A tryptophan in a loop near the C-terminus was the most distinctive residue of this site on an M48 family metallopeptidase from Streptomyces. The rest of the site included short N-terminal strands and the start of a helix, and the binder was a 63-residue minibinder. All structures and outcomes here came from computational prediction, and none was tested at the bench.

Target sequence: MVSGASFGYLGRRHRLRVVAAEPGTRVRLHQGWLELPRPDSPRVGARLIADWYTARGVDWMTARMRLLAARAGVAPGGIVVRDLNERWGACDPDGTITVHWALMQLPPALVDLVLVHELTHLAVPAHGPAFRRRMRLALGDLEGLEHRFAQAEPDLWRGAV

Starting binder: MLEEIRERFRLEGLTDEELRRYRIEYEEFNGRDADGRPRRYALAFAVDPDTNEGVAQLIFLPR

The two are predicted to dock like this:
């Protein structure tokens, strides 16, 4: 399989273009490319891209979380977007929801799957039939979304270790 | 590894002249797949040394 990789943003794939690194130049989506100011090394480049996903994630997922939380009748304590290793999300005892920046590569419906999962912990702590029932009420076709997530997950870039 | 990376850029549309002129830089990384298992990848750059512009690719490597 050829993995000459485009980078995803909300379910759309973008090829990576390198631009001259001038003051004020930043990672951005522009003219259909994900633009990266020429980094000092490939490792710095990877970090810049992960930082970009993190910043986009804070903006986009905070707004999305508010909508989903209101719909579900729950009140999260806040959202943190960061590297979360193997996990896509977590719900802390104080109600803070943490999610992985790499989720920003997925279509919105698949991001919602993770956000609703963590929000549901605020109402139903344990996994089980009641948990899944609330998930279906919030998302509709839960099993279809889970299938699509599993199909998309192997292609996601999760940063350097 | 370098020749494999050059071929990947050729497949993405770089010409033979661009492949001669551009500086190719890359680094291998360990990452994780969906199951948390190690996944090797490279981030590779092909950059015109005169303009500092070019392309880059994320390449998943064999395990």
């Amino acid at each position: 399989m050829v993995s000459g990789a485009s980078f995803g943003y909300l379910g759309r794939r973008h090829r990576l273009r390198v631009v001259a690194a001038e003051p004020g130049t930043r990672v951005r989506l522009h003219q259909g490319w994900l633009e990266l100011p020429r980094p000092d090394s490939p490792r710095v480049g990877a970090r810049l891209i992960a930082d970009w996903y993190t910043a986009r994630g804070v903006d986009w997922m905070t707004a999305r979380m508010r909508l989903l939380a209101a719909r579900a009748g729950v009140a999260p304590g806040g959202i943190v977007v960061r590297d979360l290793n193997e996990r896509w999300g977590a719900c802390d005892p104080d109600g803070t929801i943490t999610v992985h920046w790499a989720l920003m590569q997925l279509p919105p419906a698949l991001v919602d799957l993770v956000l609703v999962h963590e929000l549901t912990h605020l109402a139903v702590p344990a996994h089980g039939p009641a948990f899944r029932r609330r998930m279906r009420l919030a998302l509709g076709d839960l099993e279809g979304l889970e299938h699509r997530f599993a199909q998309a997950e192997p292609d996601l870039w999760r940063g350097a270790v | 590894m370098l020749e494999e990376i050059r071929e990947r850029f050729r497949l993405e549309g770089l010409t033979d002249e661009e492949l001669r002129r551009y500086r190719i830089e890359y680094e291998e990384f360990n990452g994780r797949d969906a199951d948390g298992r190690p996944r090797r990848y490279a981030l590779a750059f092909a950059v015109d040394p005169d303009t500092n512009e070019g392309v880059a690719q994320l390449i998943f490597l064999p395990r």

The binder began with a strand paired against target Leu16 and Ala5, and with its Tyr41 and Leu58 touching that tryptophan, Trp157. Each variant was built on the best design so far, the baseline, and compared with it. Swaps always refer to binder positions.

R8Y+F60A lowered predicted affinity. Binder Arg8, in the first helix, had only grazed target Ser3 and Gly4, and tyrosine settled against Ser3. On the third strand, however, alanine gave up most of Phe60's contact with that serine, and binder Glu27 lost its salt bridge to target Arg43. Either swap could have been responsible.

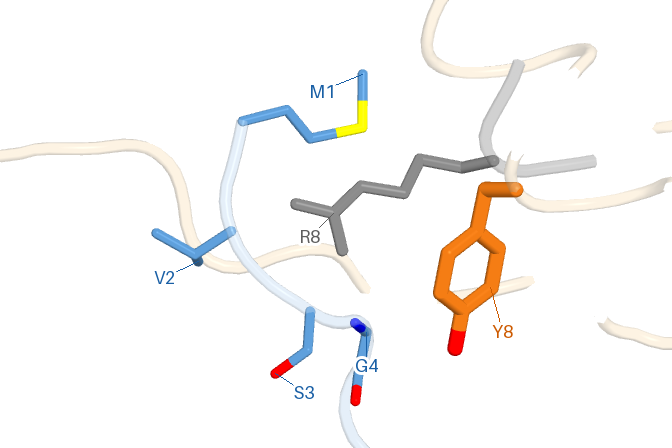
R8Y near target Met1, Val2, Ser3 and Gly4, with the old side chain gray, the new one orange and target residues blue. In every panel, a dashed line is a polar contact in that particular model; the text follows the consensus of the predictions, so the two can differ.

With G54F, the modelled interaction became much weaker. Binder Gly54, in the loop before the third strand, had made a backbone hydrogen bond with target Val18. The variant could not be placed reliably, so its contacts were unknown, but a ring probably needed more room than such a close backbone approach allowed.

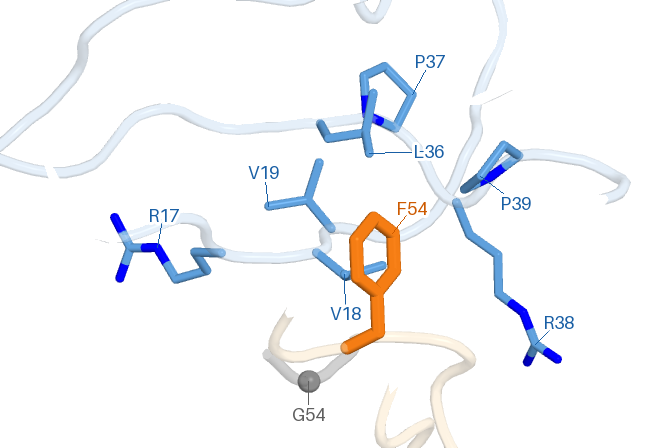
G54F laid onto the earlier design's pose, near target Val18, Leu36 and Arg38.

Y26W+F60L left predicted affinity about level, and the baseline stayed. Either aromatic at binder position 26, on the first strand, only brushed target Pro42. Leu60 traded the Ser3 contact for a faint one with target Val2, while binder Tyr41 shifted its hydrogen bonding from target Trp157 and Gly159 to Leu156. A ring at 60 appeared dispensable.

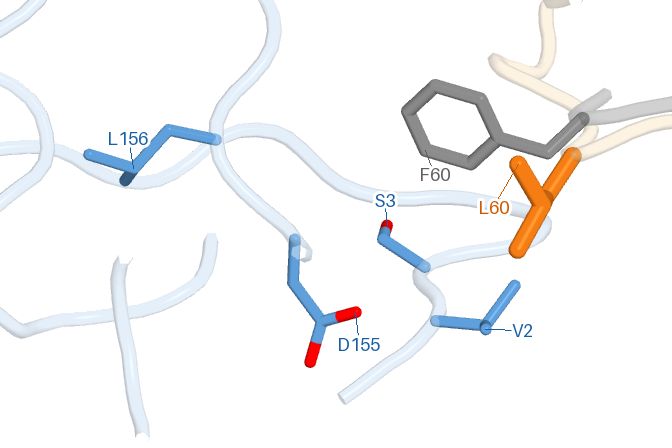
F60L near target Val2, Ser3, Asp155 and Leu156.

Predicted affinity fell sharply with L58E. Binder Leu58 had paired its backbone with target Ala5 and rested its side chain against Phe7 and Trp157. No dependable binding mode emerged for glutamate. Burying a carboxylate against aromatic rings costs hydration with little in return, which likely explained the fall.

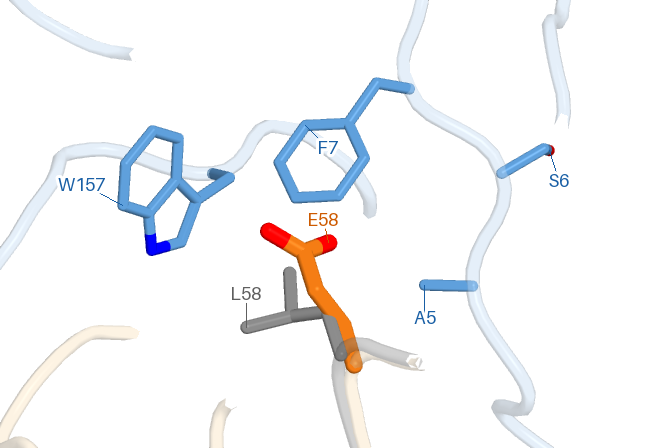
L58E laid onto the earlier design's pose, near target Ala5, Phe7 and Trp157.

R8D+E25Q weakened the modelled interaction. Asp8 made only glancing contact with target Met1 and Ser3. Binder Glu25, on the first strand, had formed a salt bridge with target Arg38, whereas neutral glutamine leaned on Pro42. The lost charge pair was a plausible cause, though untested alone, and new binder contacts with target Met1 did not compensate.

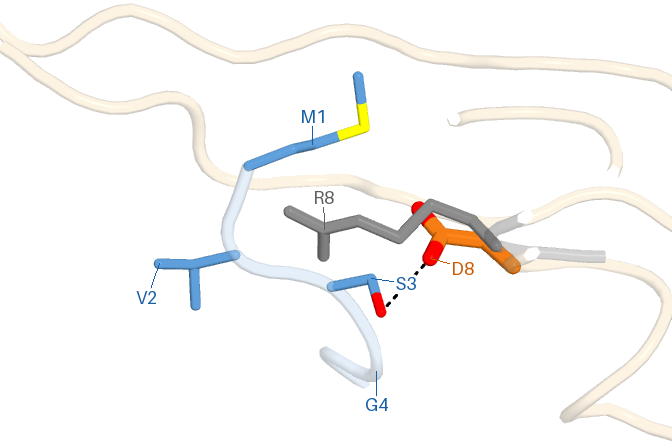
R8D near target Met1, Val2, Ser3 and Gly4.

For F29H+F45W, predicted affinity dropped steeply. Binder Phe29 had lain against target Arg43 and Ala160, and Phe45, on the second strand, had covered a nonpolar patch of target Val18, Leu36, Pro39 and Pro42. The resulting complex was too uncertain to interpret. Histidine's polarity, tryptophan's bulk or both may have spoiled the fit.

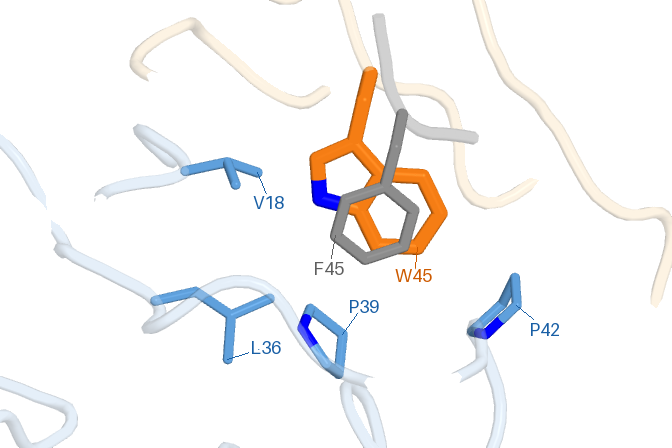
F45W near target Val18, Leu36, Pro39 and Pro42.

R8P made the modelled interaction weaker. Arginine's light touch on target Ser3 and Gly4 disappeared, although binder Gln57 reached Gly4. So small a contact loss explained little. Proline lacks the backbone NH needed within a helix, so it may have disturbed the binder itself.

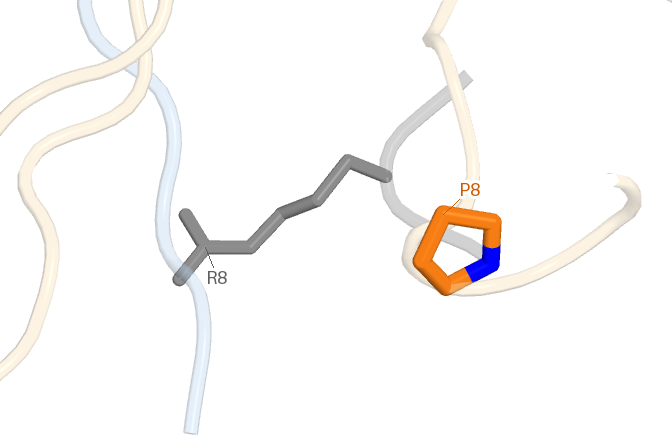
R8P with the old binder laid onto the new pose and no target residue close enough to draw.

E12D+Y26K produced no real change in predicted affinity and was not kept. Binder Glu12, in the first helix, had held target Arg15 through a salt bridge and a hydrogen bond, and the shorter aspartate had no consistent partner. Binder Phe9 and Arg10 met Arg15 instead, perhaps offsetting the loss despite the like charges of the two arginines. Lys26, like tyrosine, merely skimmed target Pro42.

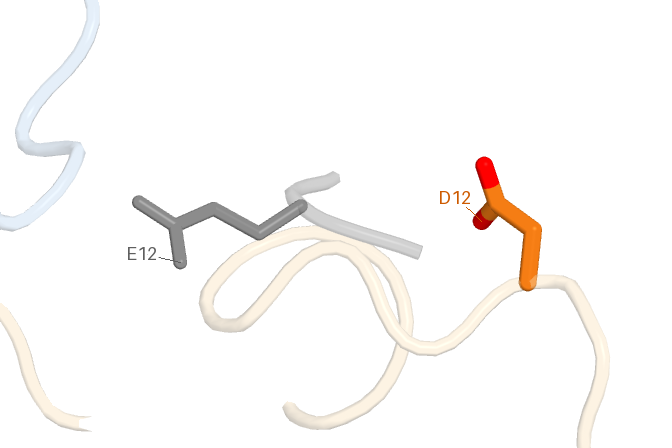
E12D with the old binder laid onto the new pose and no target residue close enough to draw.

A34G raised predicted affinity and became the baseline. Binder Ala34, in the loop between the first two strands, had rested against target Glu153. Glycine instead made backbone hydrogen bonds with target Leu156 and Arg158. Its conformational freedom probably let the loop fit this stretch, and the gain came even though binder Asp35 moved near the like-charged Glu153.

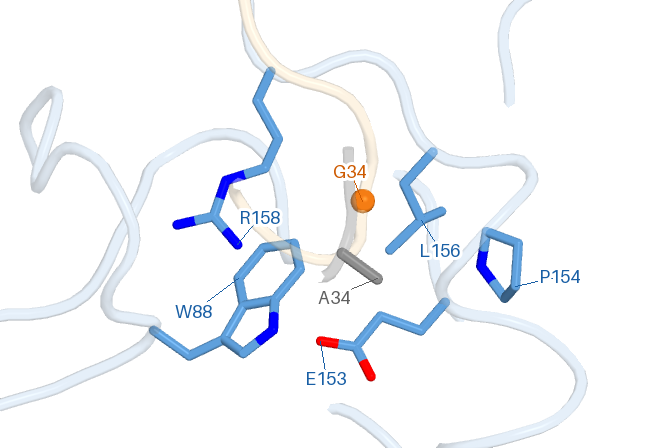
A34G near target Trp88, Glu153, Leu156 and Arg158.

The modelled interaction weakened greatly with G54H+I59L. Binder Ile59, on the third strand, had no regular target contact, while Gly54 had bonded to the backbone of target Val18. The variant had no trustworthy placement. Given the G54F result, the ring at 54 was the likelier culprit.

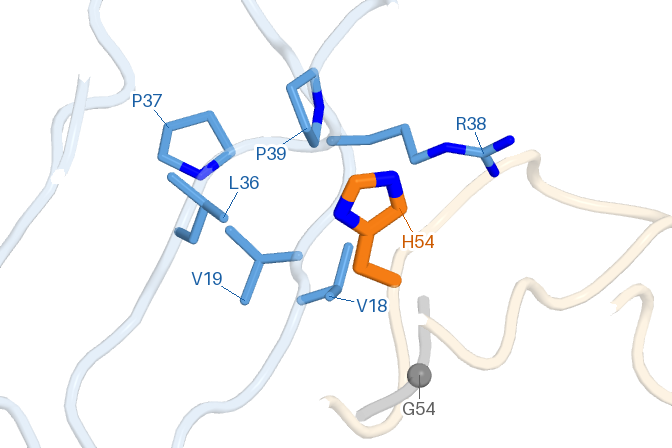
G54H laid onto the earlier design's pose, near target Val18, Leu36 and Arg38.

G34E+Q57N brought a large fall in predicted affinity. Binder Glu34 touched target Pro154 but lacked glycine's backbone bonds to Leu156 and Arg158, and binder Glu27 lost its hydrogen bond to target Arg43. Position 57 stayed marginal, shifting from target Gly4 to Ala5. That pointed to the loop swap, without proving it.

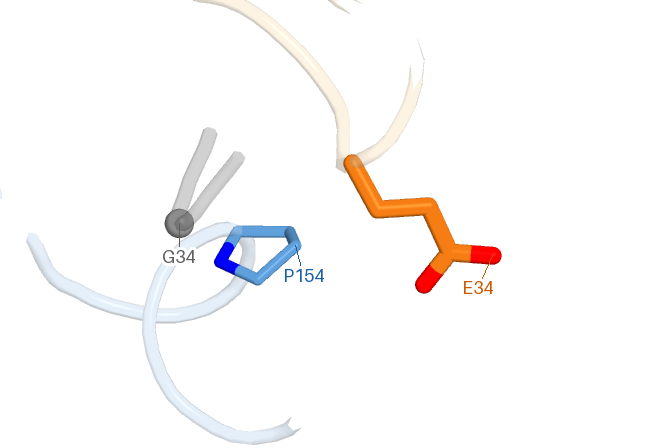
G34E with the old binder laid onto the new pose, near target Pro154.

E12D+F45L strengthened the modelled interaction, and both swaps joined Gly34 in the baseline. Binder Glu12 had by then been simply resting against target Arg15, and aspartate added a salt bridge and a hydrogen bond. Leu45 kept target Val18, Pro39 and Pro42 but let go of Leu36. Binder Phe29 reached target Trp157 and binder Arg32 paired with target Gly159, while the Glu27 salt bridge was lost. Leucine may have let the sheet seat differently, but the credit could not be divided, especially as Asp12 had missed Arg15 in the earlier variant.

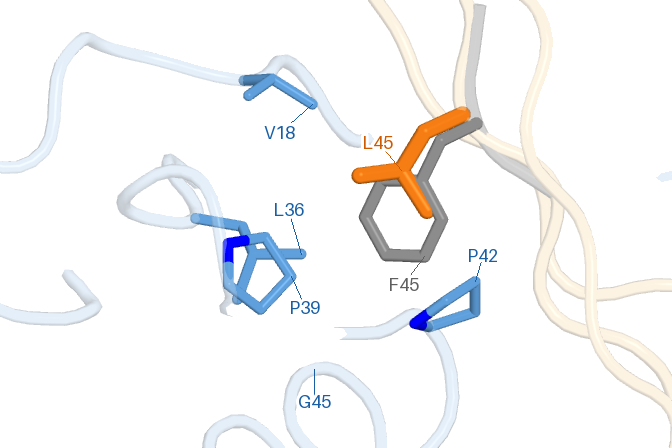
F45L near target Val18, Leu36, Pro39 and Pro42.

Predicted affinity fell with L45M. Methionine still touched target Pro39 and Pro42 but lost Val18, and binder Asp12 lost its salt bridge to target Arg15. Both side chains are nonpolar, so shape presumably mattered, with branched leucine covering the patch better than a flexible, unbranched chain.

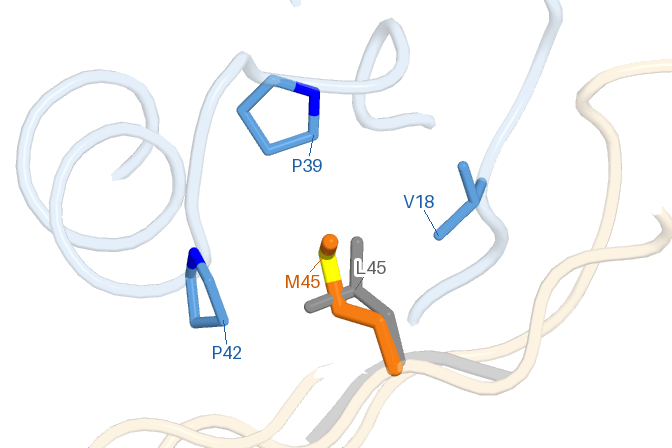
L45M near target Val18, Pro39 and Pro42.

D33Y+I59W gave a weaker modelled interaction. Binder Asp33, at the end of the first strand, had made a backbone hydrogen bond to target Arg158, whereas tyrosine only brushed Pro154 and Arg158. Trp59 lost isoleucine's faint contact with target Val2. Neither ring found a useful surface, and the missing bond may have accounted for the decline.

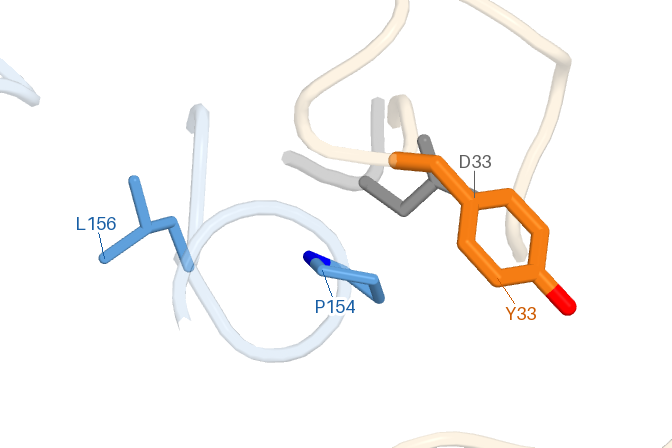
D33Y near target Pro154 and Leu156.

G54Y cut predicted affinity severely. In place of binder Gly54 and its backbone bond to target Val18, tyrosine yielded no credible docking. It behaved like phenylalanine, which suggested crowding that an added hydroxyl could not relieve.

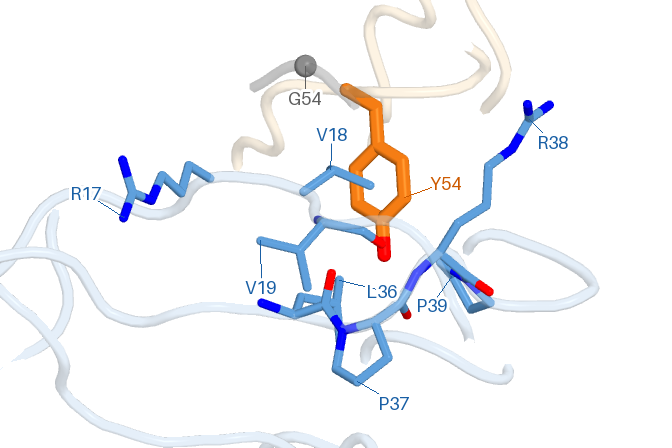
G54Y laid onto the earlier design's pose, near target Val18, Leu36 and Arg38.

With R8Q+F60I, predicted affinity rose, and the pair entered the baseline. Binder Arg8 had been resting on target Ser3, but glutamine hydrogen bonded to the backbone of Val2 and Gly4 and lay along that segment. Its amide can both donate and accept, which suits exposed backbone. Phe60 had been grazing target Val2 and Asp155, whereas strand-favoring isoleucine paired its backbone with Ser3. Binder Glu4 also engaged target Met1 and Val2. The swaps seemed to secure the target's N-terminus together, though neither was tested alone.

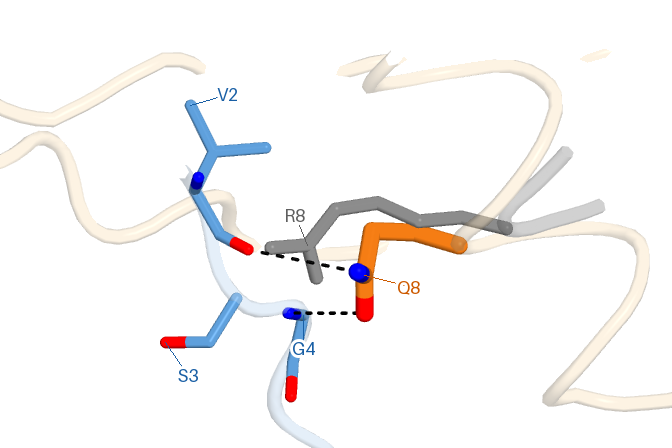
R8Q near target Val2, Ser3 and Gly4.

G54A weakened the modelled interaction. Alanine kept glycine's backbone bond with target Val18, but binder Gln8 slipped off target Gly4 and binder Glu27 off target Arg43, despite new contacts with target Ala5 and Pro42. Even a methyl group apparently shifted the binder, consistent with tight space or a backbone shape that suited glycine.

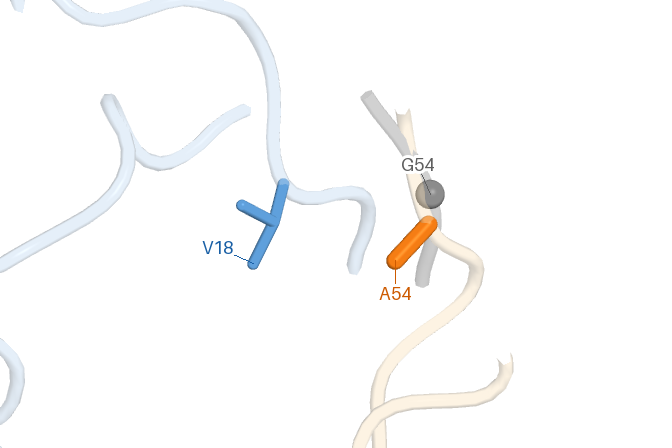
G54A next to target Val18.

The best design overall carried R8Q+E12D+A34G+F45L+F60I. Its predicted affinity was far above that of the starting binder, and its interface was modelled with confidence.

Final binder: MLEEIREQFRLDGLTDEELRRYRIEYEEFNGRDGDGRPRRYALALAVDPDTNEGVAQLIILPR

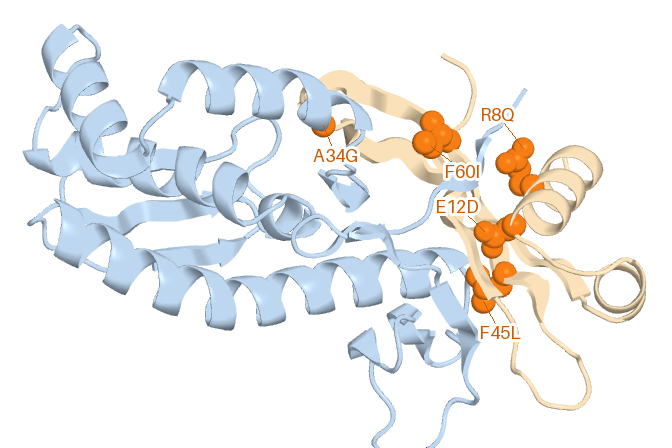
The whole final complex, with the target pale blue, the binder pale orange and side chains that differ from the start as orange spheres.

Overall, the predictions favored a binder that matched the target's exposed backbone. Binder positions 54, 56, 58 and 60 paired with target Val18, Leu16, Ala5 and Ser3, while binder positions 30 and 32 to 34 bonded along the target stretch from Leu156 to Val161. Glycine was the preferred residue at both 34 and 54.

Among side chains, the predictions favored leucine at 58 against target Phe7 and Trp157, and leucine at 45 against target Val18, Pro39 and Pro42. Binder Phe29 and Tyr41 also covered Trp157. Glutamine at 8 with isoleucine at 60 suited the target's N-terminus, and acidic residues at 12 and 25 met target Arg15 and Arg38, though the evidence for these came from paired swaps. Position 26 appeared tolerant. The changes to avoid, as modelled, were any side chain at 54, especially a ring, a negative charge at 58, proline at 8, methionine in place of Leu45 and, less certainly, larger residues at 33, 34 or 45.